# Designing a minibinder against bis(5'-adenosyl)-triphosphatase

How can a small protein hold a surface that mixes greasy side chains, exposed backbone and positive charge? Each calls for different chemistry: nonpolar packing, aligned hydrogen bonds or acidic partners. This site on a eukaryotic bis(5'-adenosyl)-triphosphatase presents all three to a 91-residue minibinder.

Target sequence: MAAGKAFKFGSIILSPSVVFFRSKLSFGFVNIKPVLQGHVLVSPFRVVKRFADLTEEEVSDLFISTQKISSVIQEEFNASSLTISIQDGPDAGQTIEHVHVHILPRKKGDFENNDDVYTALAEHDKPGLEKRSNGFARKGRRSEEEMAKEASKLASYFDNI

Starting binder: MPSEEFILSVVRIFLDERKKDRDRYLVVDEDWFVQIIPVGDLDIDPEEPAENPFVEVDGDLYAVVPLSSLGDDRAENVRRLLSILREFRRR

Backbone model:
């Protein structure tokens, strides 16, 4: 595991304690405000705003990483299914200007309407001070300790990497 | 509680923003969520954090440092940023 250097996610500087996976071009990290238990993110290291601006190597690495992480999330959270999505651009709900893939472990009955997950994603893709909603950003956010514990557990699945 | 290594990384990343754009704030909240955001994305008096980096917004405390409030001496800027962030961690 890399030493305790910080990671950039758009304008956010992430502690290494919340990162559980690294590949050549991508990293996986736990969510400060998960929509569902086990909601994680995968991003390329390069801060690039739009999906179309990724290189072929970045696309391949990102989706291979997503596939590996998805298997772990499904196992760790006993998921029967996964929602894997990208919100590309502001009209699709992107508020952090950095390509990121959402992975959500799904179970029967987790939402009353199956498509409600997409509404929840749009509401929870607004971390920190982005809309000057300090109360919202603080409300429902997990502590660093809680995030680090989850990241440590997930990282254990990748120990020989 | 953020490690010293994380704080050093934040300082390096923030100072490197000078090469790109001087219109940024470093913002750290009490949960140590750290952002580098454009001036104007916070509804605060821009002179307030230049004089006192510890800013209260709606009852919550933040460390806020405008990139423009820093001088030209990188070593002095490092010392100032480390002092601010270490004090905030102690709170």
């Amino acid at each position: 595991m890399a030493a305790g250097k910080a990671f950039k996610f758009g304008s956010i500087i992430l502690s290494p304690s919340v990162v559980f996976f690294r590949s050549k071009l991508s990293f996986g990290f736990v969510n400060i405000k998960p929509v569902l238990q086990g909601h994680v993110l995968v991003s390329p290291f390069r801060v690039v705003k739009r999906f179309a601006d990724l290189t072929e190597e970045e696309v391949s690495d990102l989706f291979i990483s997503t596939q590996k992480i998805s298997s772990v999330i499904q196992e760790e959270f006993n998921a029967s299914s996964l929602t894997i999505s990208i919100q590309d651009g502001p009209d699709a709900g992107q508020t952090i200007e950095h390509v990121h893939v959402h992975i959500l472990p799904r179970k029967k009955g987790d939402f009353e309407n199956n498509d409600d997950v997409y509404t929840a994603l749009a509401e929870h893709d607004k971390p920190g001070l982005e809309k000057r909603s300090n109360g919202f950003a603080r409300k429902g956010r997990r502590s660093e300790e809680e995030m680090a514990k989850e990241a440590s557990k997930l990282a254990s699945y990748f120990d020989n990497i | 509680m953020p490690s010293e290594e994380f704080i050093l990384s934040v300082v390096r990343i923030f100072l490197d923003e000078r090469k790109k754009d001087r219109d940024r704030y470093l913002v750290v909240d009490e949960d140590w969520f750290v952002q580098i955001i454009p001036v104007g994305d916070l509804d605060i008096d821009p002179e307030e954090p230049a004089e006192n980096p510890f800013v209260e917004v709606d009852g919550d405390l933040y460390a806020v440092v405008p990139l423009s409030s820093l001088g030209d001496d990188r070593a002095e800027n490092v010392r100032r940023l480390l002092s601010i962030l270490r004090e905030f961690r102690r709170r």

Nothing here was measured in a laboratory; structures and binding effects alike are computational predictions.

Initially, the binder's first helix lies along the target's N-terminal stretch, its second strand pairs with the backbone at target Ser11 and Ile13, and its acidic residues meet target Arg138 and Arg141. Each candidate is compared with the template, the best design so far. Mutations are always in the binder, and target residues are labelled as such.

## The sheet and its surroundings

Q: Tyr25, in the first strand, and Glu51, in a loop, have no lasting target contacts. Does Y25F/E51R leave predicted affinity intact?

A: No, predicted affinity drops sharply, and no reliable bound arrangement emerges. The contacts do not explain this; removing a hydroxyl or reversing a charge might disturb the binder's own fold.

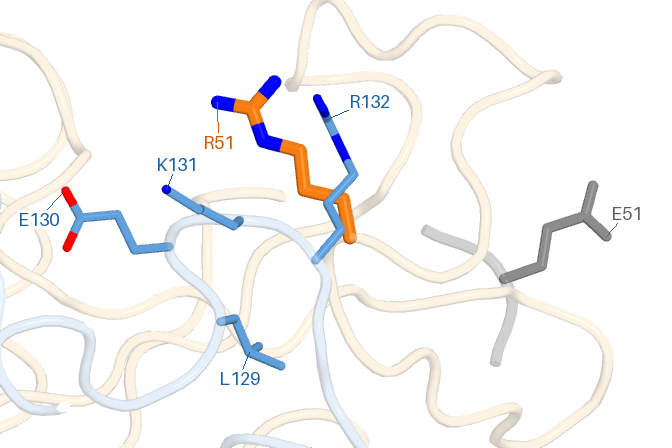
E51R overlaid on the template's pose near target Leu129, Glu130, Lys131 and Arg132, with the old side chain gray, the new one orange and target residues blue. Throughout, dashed lines are the polar contacts of just the one model drawn; the description keeps to bonds found in a majority of the models.

Q: Ile36 pairs with the backbone of target Ser11 and packs against target Ile13, while Val27 and Asp41 make no stable contact. Would you call V27E/I36L/D41S a stronger or weaker binder?

A: Much weaker, by prediction, with no trustworthy pose. Valine and isoleucine both favor strands, so replacing them may unsettle the sheet that presents the pairing edge.

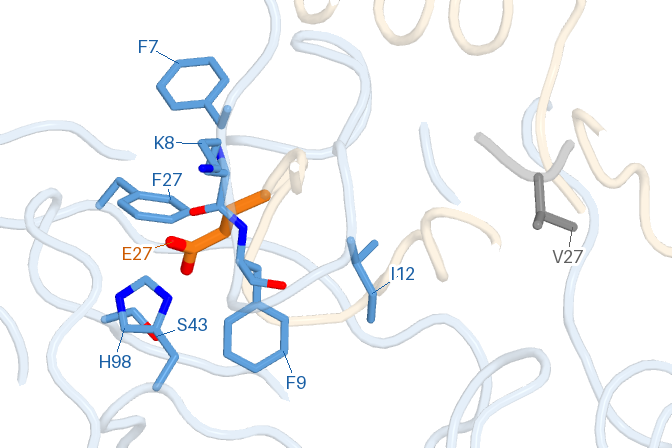
V27E overlaid on the template's pose, with target Phe7, Lys8, Phe9, Ile12 and Phe27.

## The helix and the second strand

Q: Neither helix residue Arg12 nor loop residue Pro49 holds the target. Is R12E/P49V worth it?

A: Probably, yes. A gain in binding is predicted, and this becomes the template. Both positions stay out of contact, although Ser9 now packs against target Lys5. The benefit may be indirect, perhaps from a more negative binder facing a basic site.

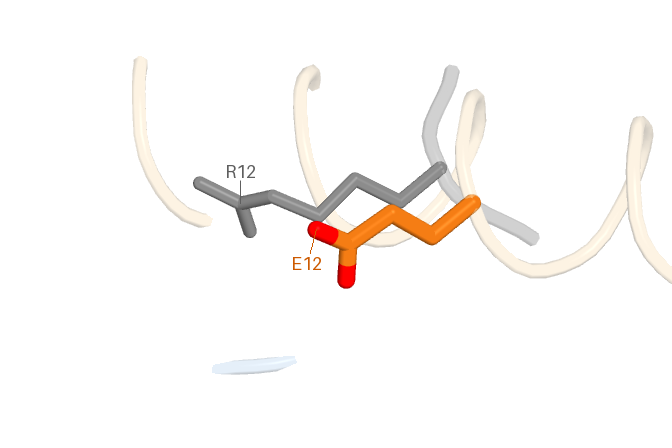
R12E, with no target residue near enough to draw.

Q: Ser9 rests on target Lys5 and Ala6 and hydrogen-bonds to the latter's backbone; Gln35 lies against target Ile12 and Leu129. Would S9D/Q35H be worth keeping?

A: No, predicted binding declines. The new residues retain those contacts, but Glu5, Phe6 and Phe33 lose packing with target Gly4, Pro16 and Ile12 respectively. Phe33 gains target Met147, suggesting a shift in how the binder sits.

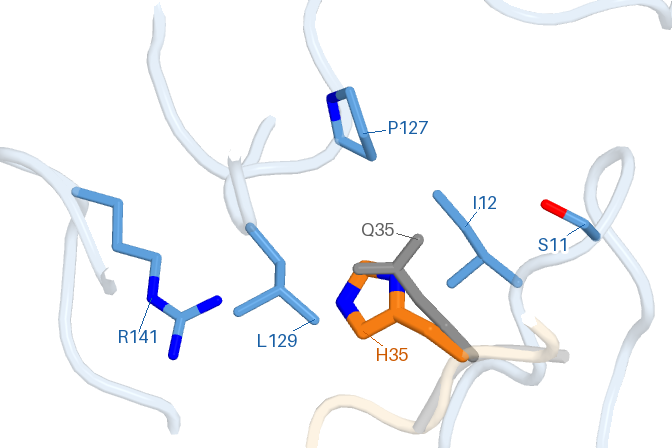
Q35H among target Ser11, Ile12, Pro127, Leu129 and Arg141.

Q: Helix residue Glu5 touches target Gly4, and strand residue Phe33 nestles among target Ile12, Ile32, Gly128 and Arg141. Is E5P/F33Q expected to increase affinity?

A: No; a large decrease is expected. Pro5 still touches target Gly4. Gln33 keeps target Ile32 and hydrogen-bonds to target Arg141, but leaves the other two. An amide probably fills this largely nonpolar site poorly, though proline could also strain the helix.

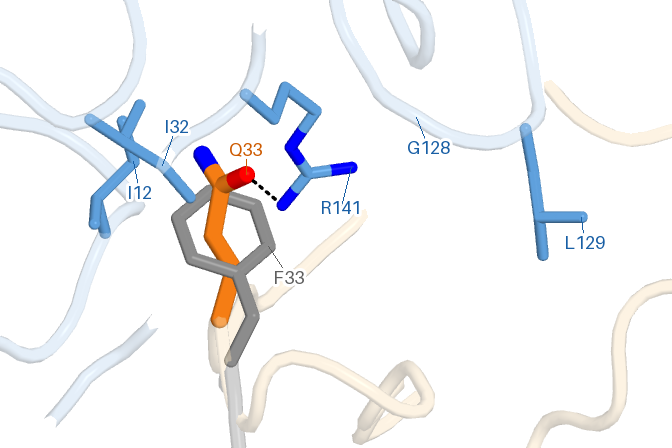
F33Q among target Ile12, Ile32, Gly128, Leu129 and Arg141.

Q: Val11 in the helix and Pro38 in the second strand have no regular target partner. Does V11A/P38K help, hurt or make no difference?

A: It helps predicted binding, and the template takes both mutations. Neither engages the target, but Phe6 gains a backbone hydrogen bond with target Gly4. Alanine suits helices and lysine restores a backbone NH to the strand, so a better-supported fold is plausible.

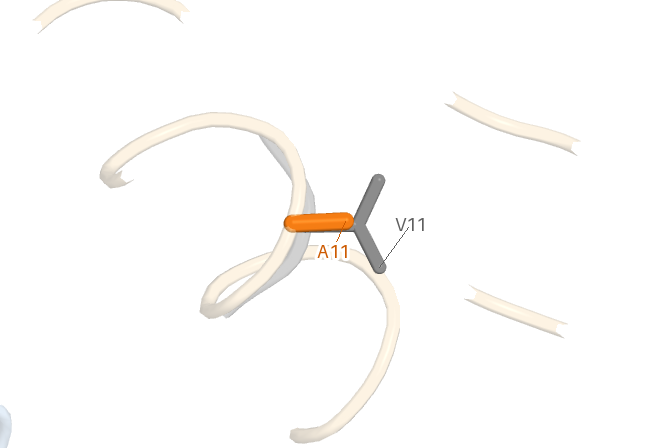
V11A, with no target residue within drawing range.

## The loops and the chain's beginning

Q: Loop residue Glu30 now only grazes target Arg138, and Arg22 and Arg24 have no consistent contact. Does R22P/R24L/E30D leave predicted affinity intact?

A: No, it actually increases, and all three mutations enter the template. Asp30 forms a salt bridge with target Arg138, while the hydrogen bond to target Gly4 passes from Phe6 to Glu5. The shorter acid may position its charge better, but removing two arginines could matter too.

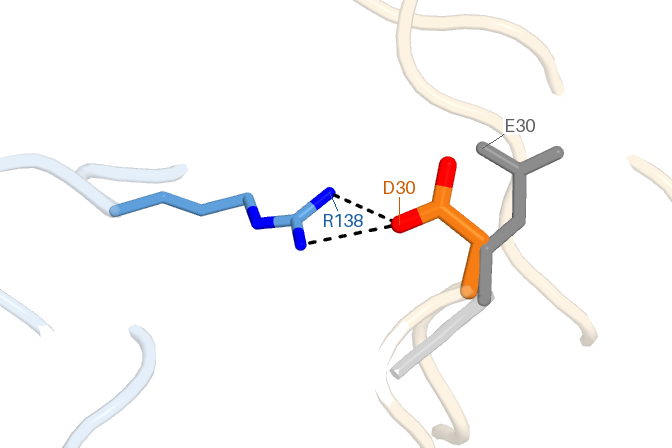
E30D beside target Arg138.

Q: Pro2 brushes target Met1, Ser3 brushes target Met1, Ala2 and Gly4, and strand residue Ile37 has no fixed partner. Would P2E/S3D/I37V bind more strongly or weakly?

A: Neither; the prediction is comparable, so the template stands. Glu2 is free, Asp3 packs against target Ala3, Val37 skims target Leu129, and Glu5 loses its hydrogen bond. These peripheral contacts seem to matter little.

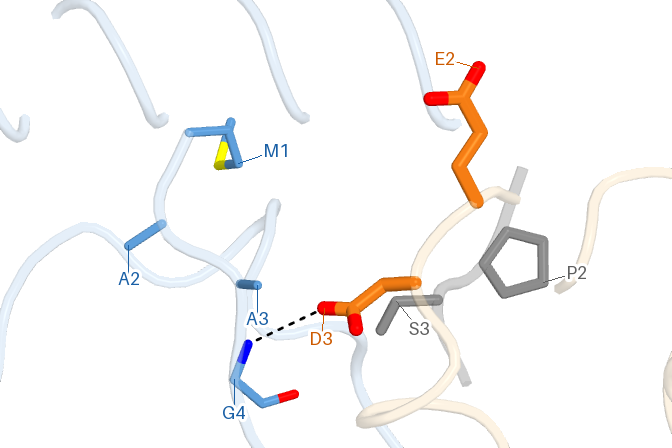
S3D and P2E near target Met1, Ala2, Ala3 and Gly4.

## Around the target's arginines and long loop

Q: Asp30 pairs with target Arg138, Phe33 fills its site by target Ile12 and Ile32, and Tyr62, in the fourth strand, covers target Leu129, Phe136 and Arg138. Is D30Q/F33H/Y62F worth trying?

A: Probably not; binding is predicted to fall. Neutral Gln30 loses the salt bridge, and Asp31 loses its own with target Arg141. His33 gains a hydrogen bond to the backbone of target Arg142 but gives up target Ile12 and Gly128, while Phe62 retains only target Phe136. Lost charge pairing and lost packing could both contribute.

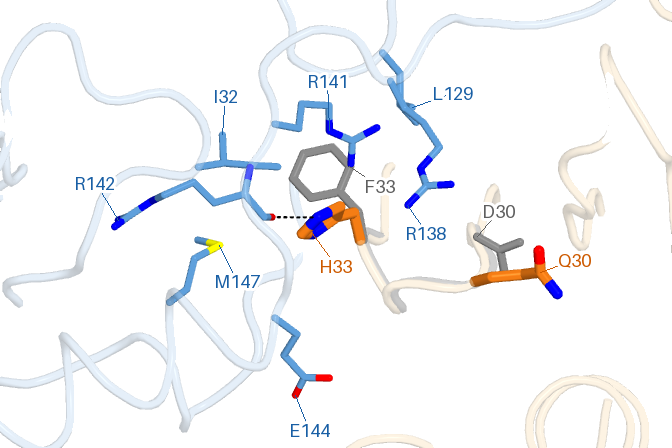
F33H and D30Q with target Ile32, Leu129, Arg138, Arg141 and Arg142.

Q: Loop residue Asp41 lightly touches target Lys131, and Val57, in the third strand, leans on target Phe136. Would D41S/V57L be worth adopting?

A: Not especially; predicted binding barely changes, and neither is kept. Ser41 stays marginal, Leu57 moves to target Gly135, and Asp58 gains a backbone hydrogen bond with target Asn134. This edge seems to accommodate small rearrangements.

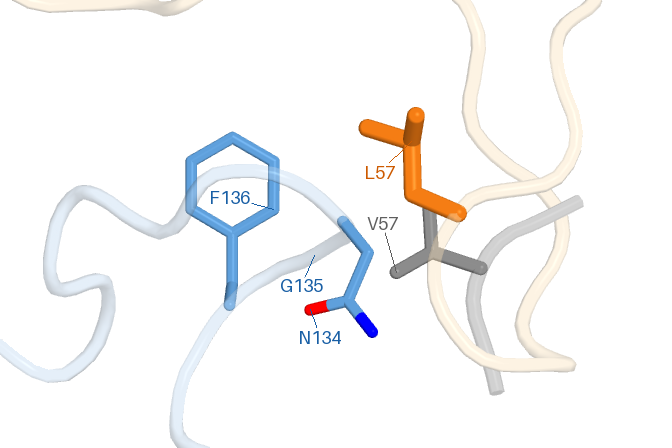
V57L near target Asn134, Gly135 and Phe136.

Q: Leu26, in the first strand, just reaches target Ile13, while Gln35 packs against target Leu129 and hydrogen-bonds to its backbone. Is L26A/Q35L expected to raise affinity?

A: No; a steep decrease is expected, and the binder finds no convincing pose. Leucine cannot make glutamine's side-chain hydrogen bond, and alanine may leave a gap beneath the pairing strand. Either could be responsible.

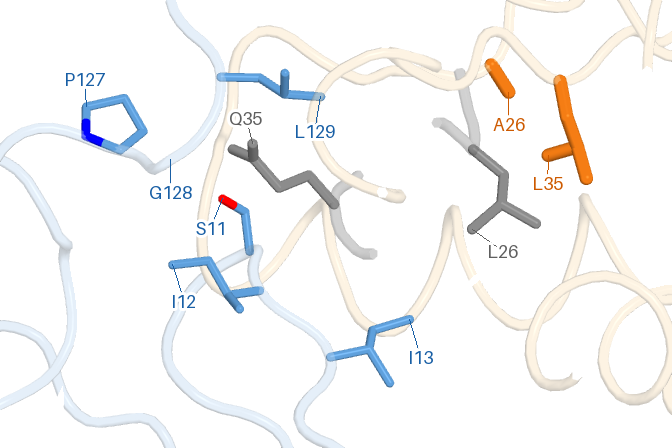
Q35L and L26A overlaid on the template's pose, with target Ser11, Ile12, Ile13 and Leu129.

Q: Helix residue Phe6 sits among target Ala6, Leu14, Ser15 and Pro16. Asp29, in the first strand, forms salt bridges with target Arg138 and Arg141. How would you rate F6H/D29W?

A: It hurts predicted binding badly, leaving no dependable pose. A more polar ring at one end and a bulky, uncharged one at the other probably weaken separate anchors at once.

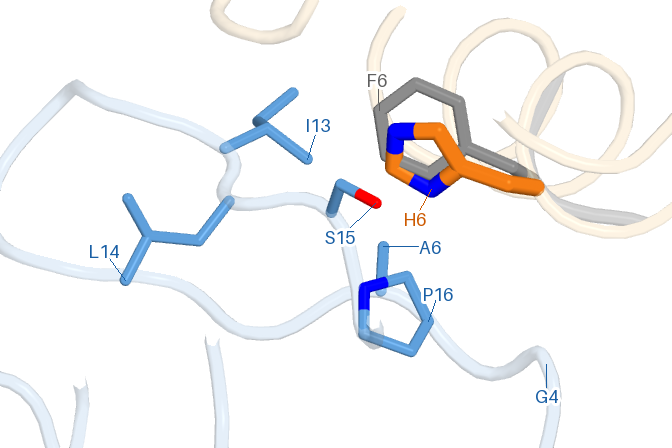
F6H among target Gly4, Ala6, Ile13, Leu14, Ser15 and Pro16.

Q: Asp29 bridges those same target arginines, and Ile37 has no settled contact. Does D29N/I37W leave predicted affinity intact?

A: No, it drops. Trp37 gains packing on target Leu129, but Asn29 hardly reaches target Arg141, and Asp30 loses its salt bridge. Asparagine has nearly aspartate's shape, which points to the missing charge, although tryptophan's bulk may contribute.

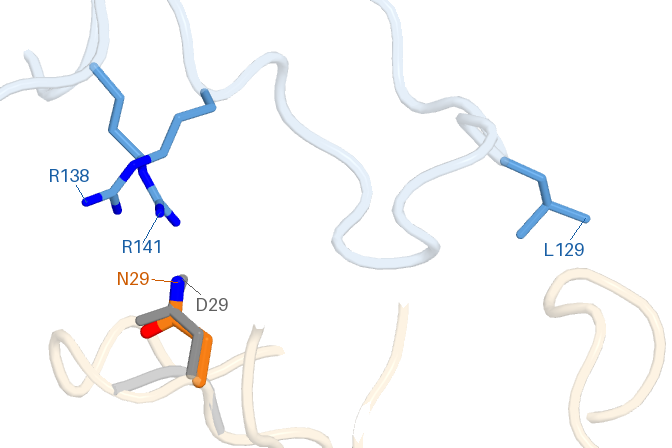
D29N with target Leu129, Arg138 and Arg141.

## The helix face and the aromatic contacts

Q: Ser9 lies on target Lys5 and Ala6, and Phe33 on target Ile12, Ile32, Gly128 and Arg141. Would S9D/F33G be a stronger or weaker binder?

A: Weaker, according to the prediction. Asp9 keeps serine's contacts, but Gly33 only skims target Arg141, probably leaving a hollow. As in the earlier S9D candidate, Glu5 slips from target Gly4 and Phe6 from target Pro16, hinting that aspartate displaces the helix.

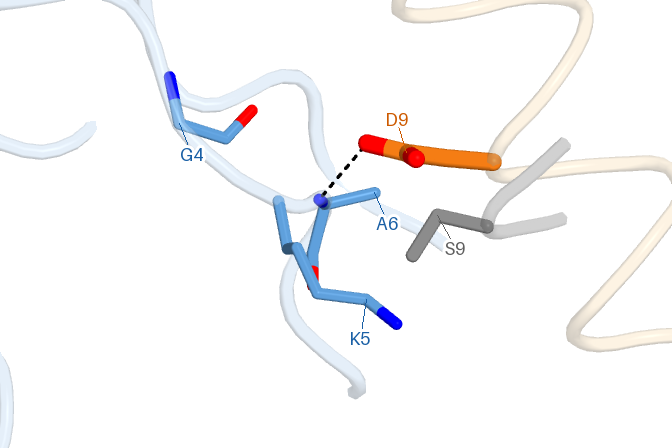
S9D beside target Gly4, Lys5 and Ala6.

Q: Glu5 packs against target Gly4 and hydrogen-bonds to its backbone; Tyr62 spans target Leu129, Phe136 and Arg138. Is E5F/Y62F worth it?

A: Probably not; a loss of binding is predicted. Phe5 packs without the hydrogen bond, Phe62 merely grazes target Arg138, and Leu42 and Val57 lose target Phe136. Both Y62F candidates loosen this patch, so the hydroxyl may help seat the ring.

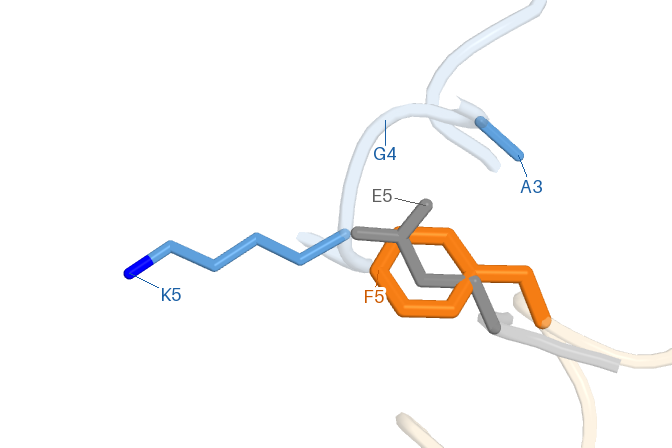
E5F near target Ala3, Gly4 and Lys5.

Q: Phe6 rests on target Ala6, Leu14, Ser15 and Pro16, while Ile37 is unengaged. Would F6N/I37K be worth keeping?

A: No, modelled binding declines. Asn6 retains only target Pro16, and Lys37 brushes target Gly135. Asp43 gains a backbone hydrogen bond with target Asn134, apparently too little to offset the missing ring or the added positive charge.

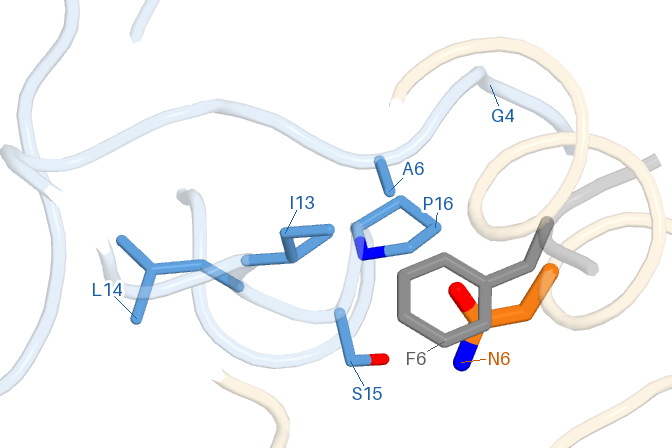
F6N among target Gly4, Ala6, Ile13, Leu14, Ser15 and Pro16.

Q: Phe6 covers target Ala6 and Leu14 through Pro16, and Phe33 occupies the site by target Ile12 and Ile32. Is F6Y/F33G expected to increase affinity?

A: No; a decrease is expected. Tyr6 preserves the packing and adds a backbone hydrogen bond with target Gly4. Gly33 loses nearly all contact, and Asp31 loses its salt bridge to target Arg138, making glycine the likelier cause.

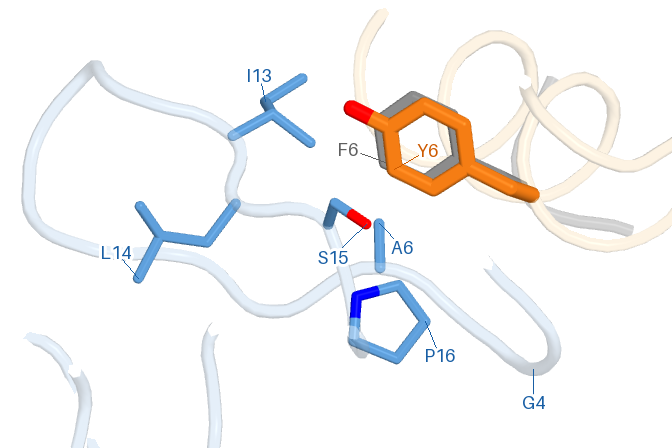
F6Y with target Gly4, Ala6, Ile13, Leu14, Ser15 and Pro16.

Q: Pro2 makes glancing contact with target Met1, and Phe33 packs against target Ile12, Ile32, Gly128 and Arg141. Does P2V/F33G help, hurt or make no difference?

A: It hurts predicted binding. Val2 has no lasting contact, Gly33 again leaves the site mostly empty, and Asp31 and Asp60 loosen from target Arg138. Since position 2 changed earlier without evident cost, the lost ring is the probable reason.

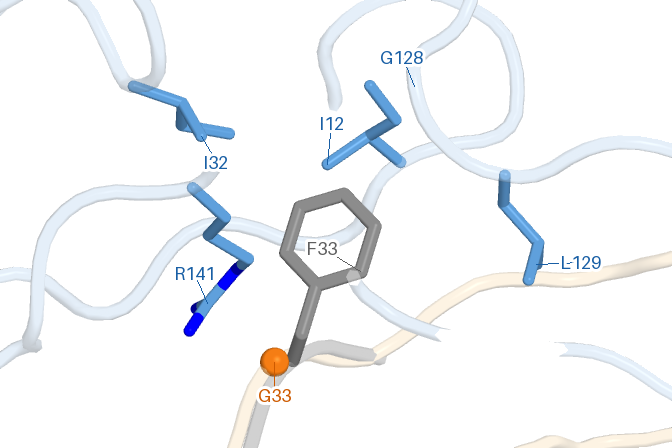
F33G among target Ile12, Ile32, Gly128, Leu129 and Arg141.

## What this target wants

The best design carries V11A/R12E/R22P/R24L/E30D/P38K/P49V. It has a confidently modelled interface and is predicted to bind far better than the starting binder.

Final binder: MPSEEFILSVAEIFLDERKKDPDLYLVVDDDWFVQIIKVGDLDIDPEEVAENPFVEVDGDLYAVVPLSSLGDDRAENVRRLLSILREFRRR

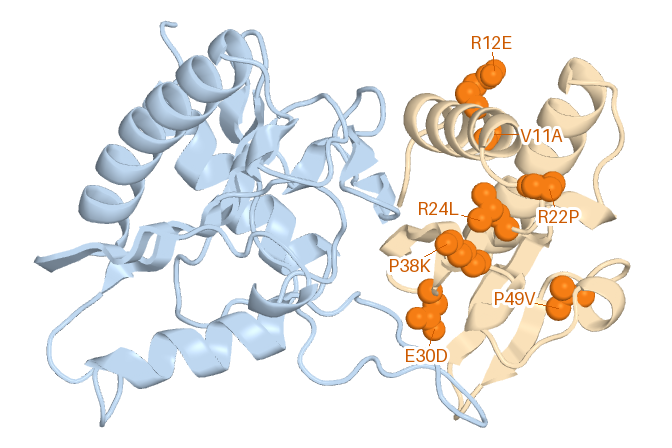
The whole final complex, with the target pale blue, the binder pale orange and side chains that differ from the start as orange spheres.

The predictions favor a backbone-paired strand, with Val34 and Ile36 bonded to target Ile13 and Ser11, and Gln35 offering a polar side chain to the backbone of target Leu129. On the helix, they favor an aromatic ring at position 6, a small serine at 9, and nonpolar Val10 and Ile13 over target Ile13. Glu5 reaches target Gly4, and Glu17 pairs with target Lys8.

Phe33 appears especially valuable: every candidate replacing it does worse, though none changes it alone. Tyr62, with Val27, Leu42 and Val57, covers the patch formed by target Leu129 and Phe136. Aspartates at 29, 30, 31 and 60 supply the negative charge that suits target Arg138 and Arg141.

Among the retained mutations, only E30D directly engages the target, so positions behind the interface deserve attention too. The predictions argue against neutralizing the acidic cluster, placing small or polar residues at 6 or 33, removing the hydroxyl of Tyr62, or trading established packing for an extra peripheral hydrogen bond.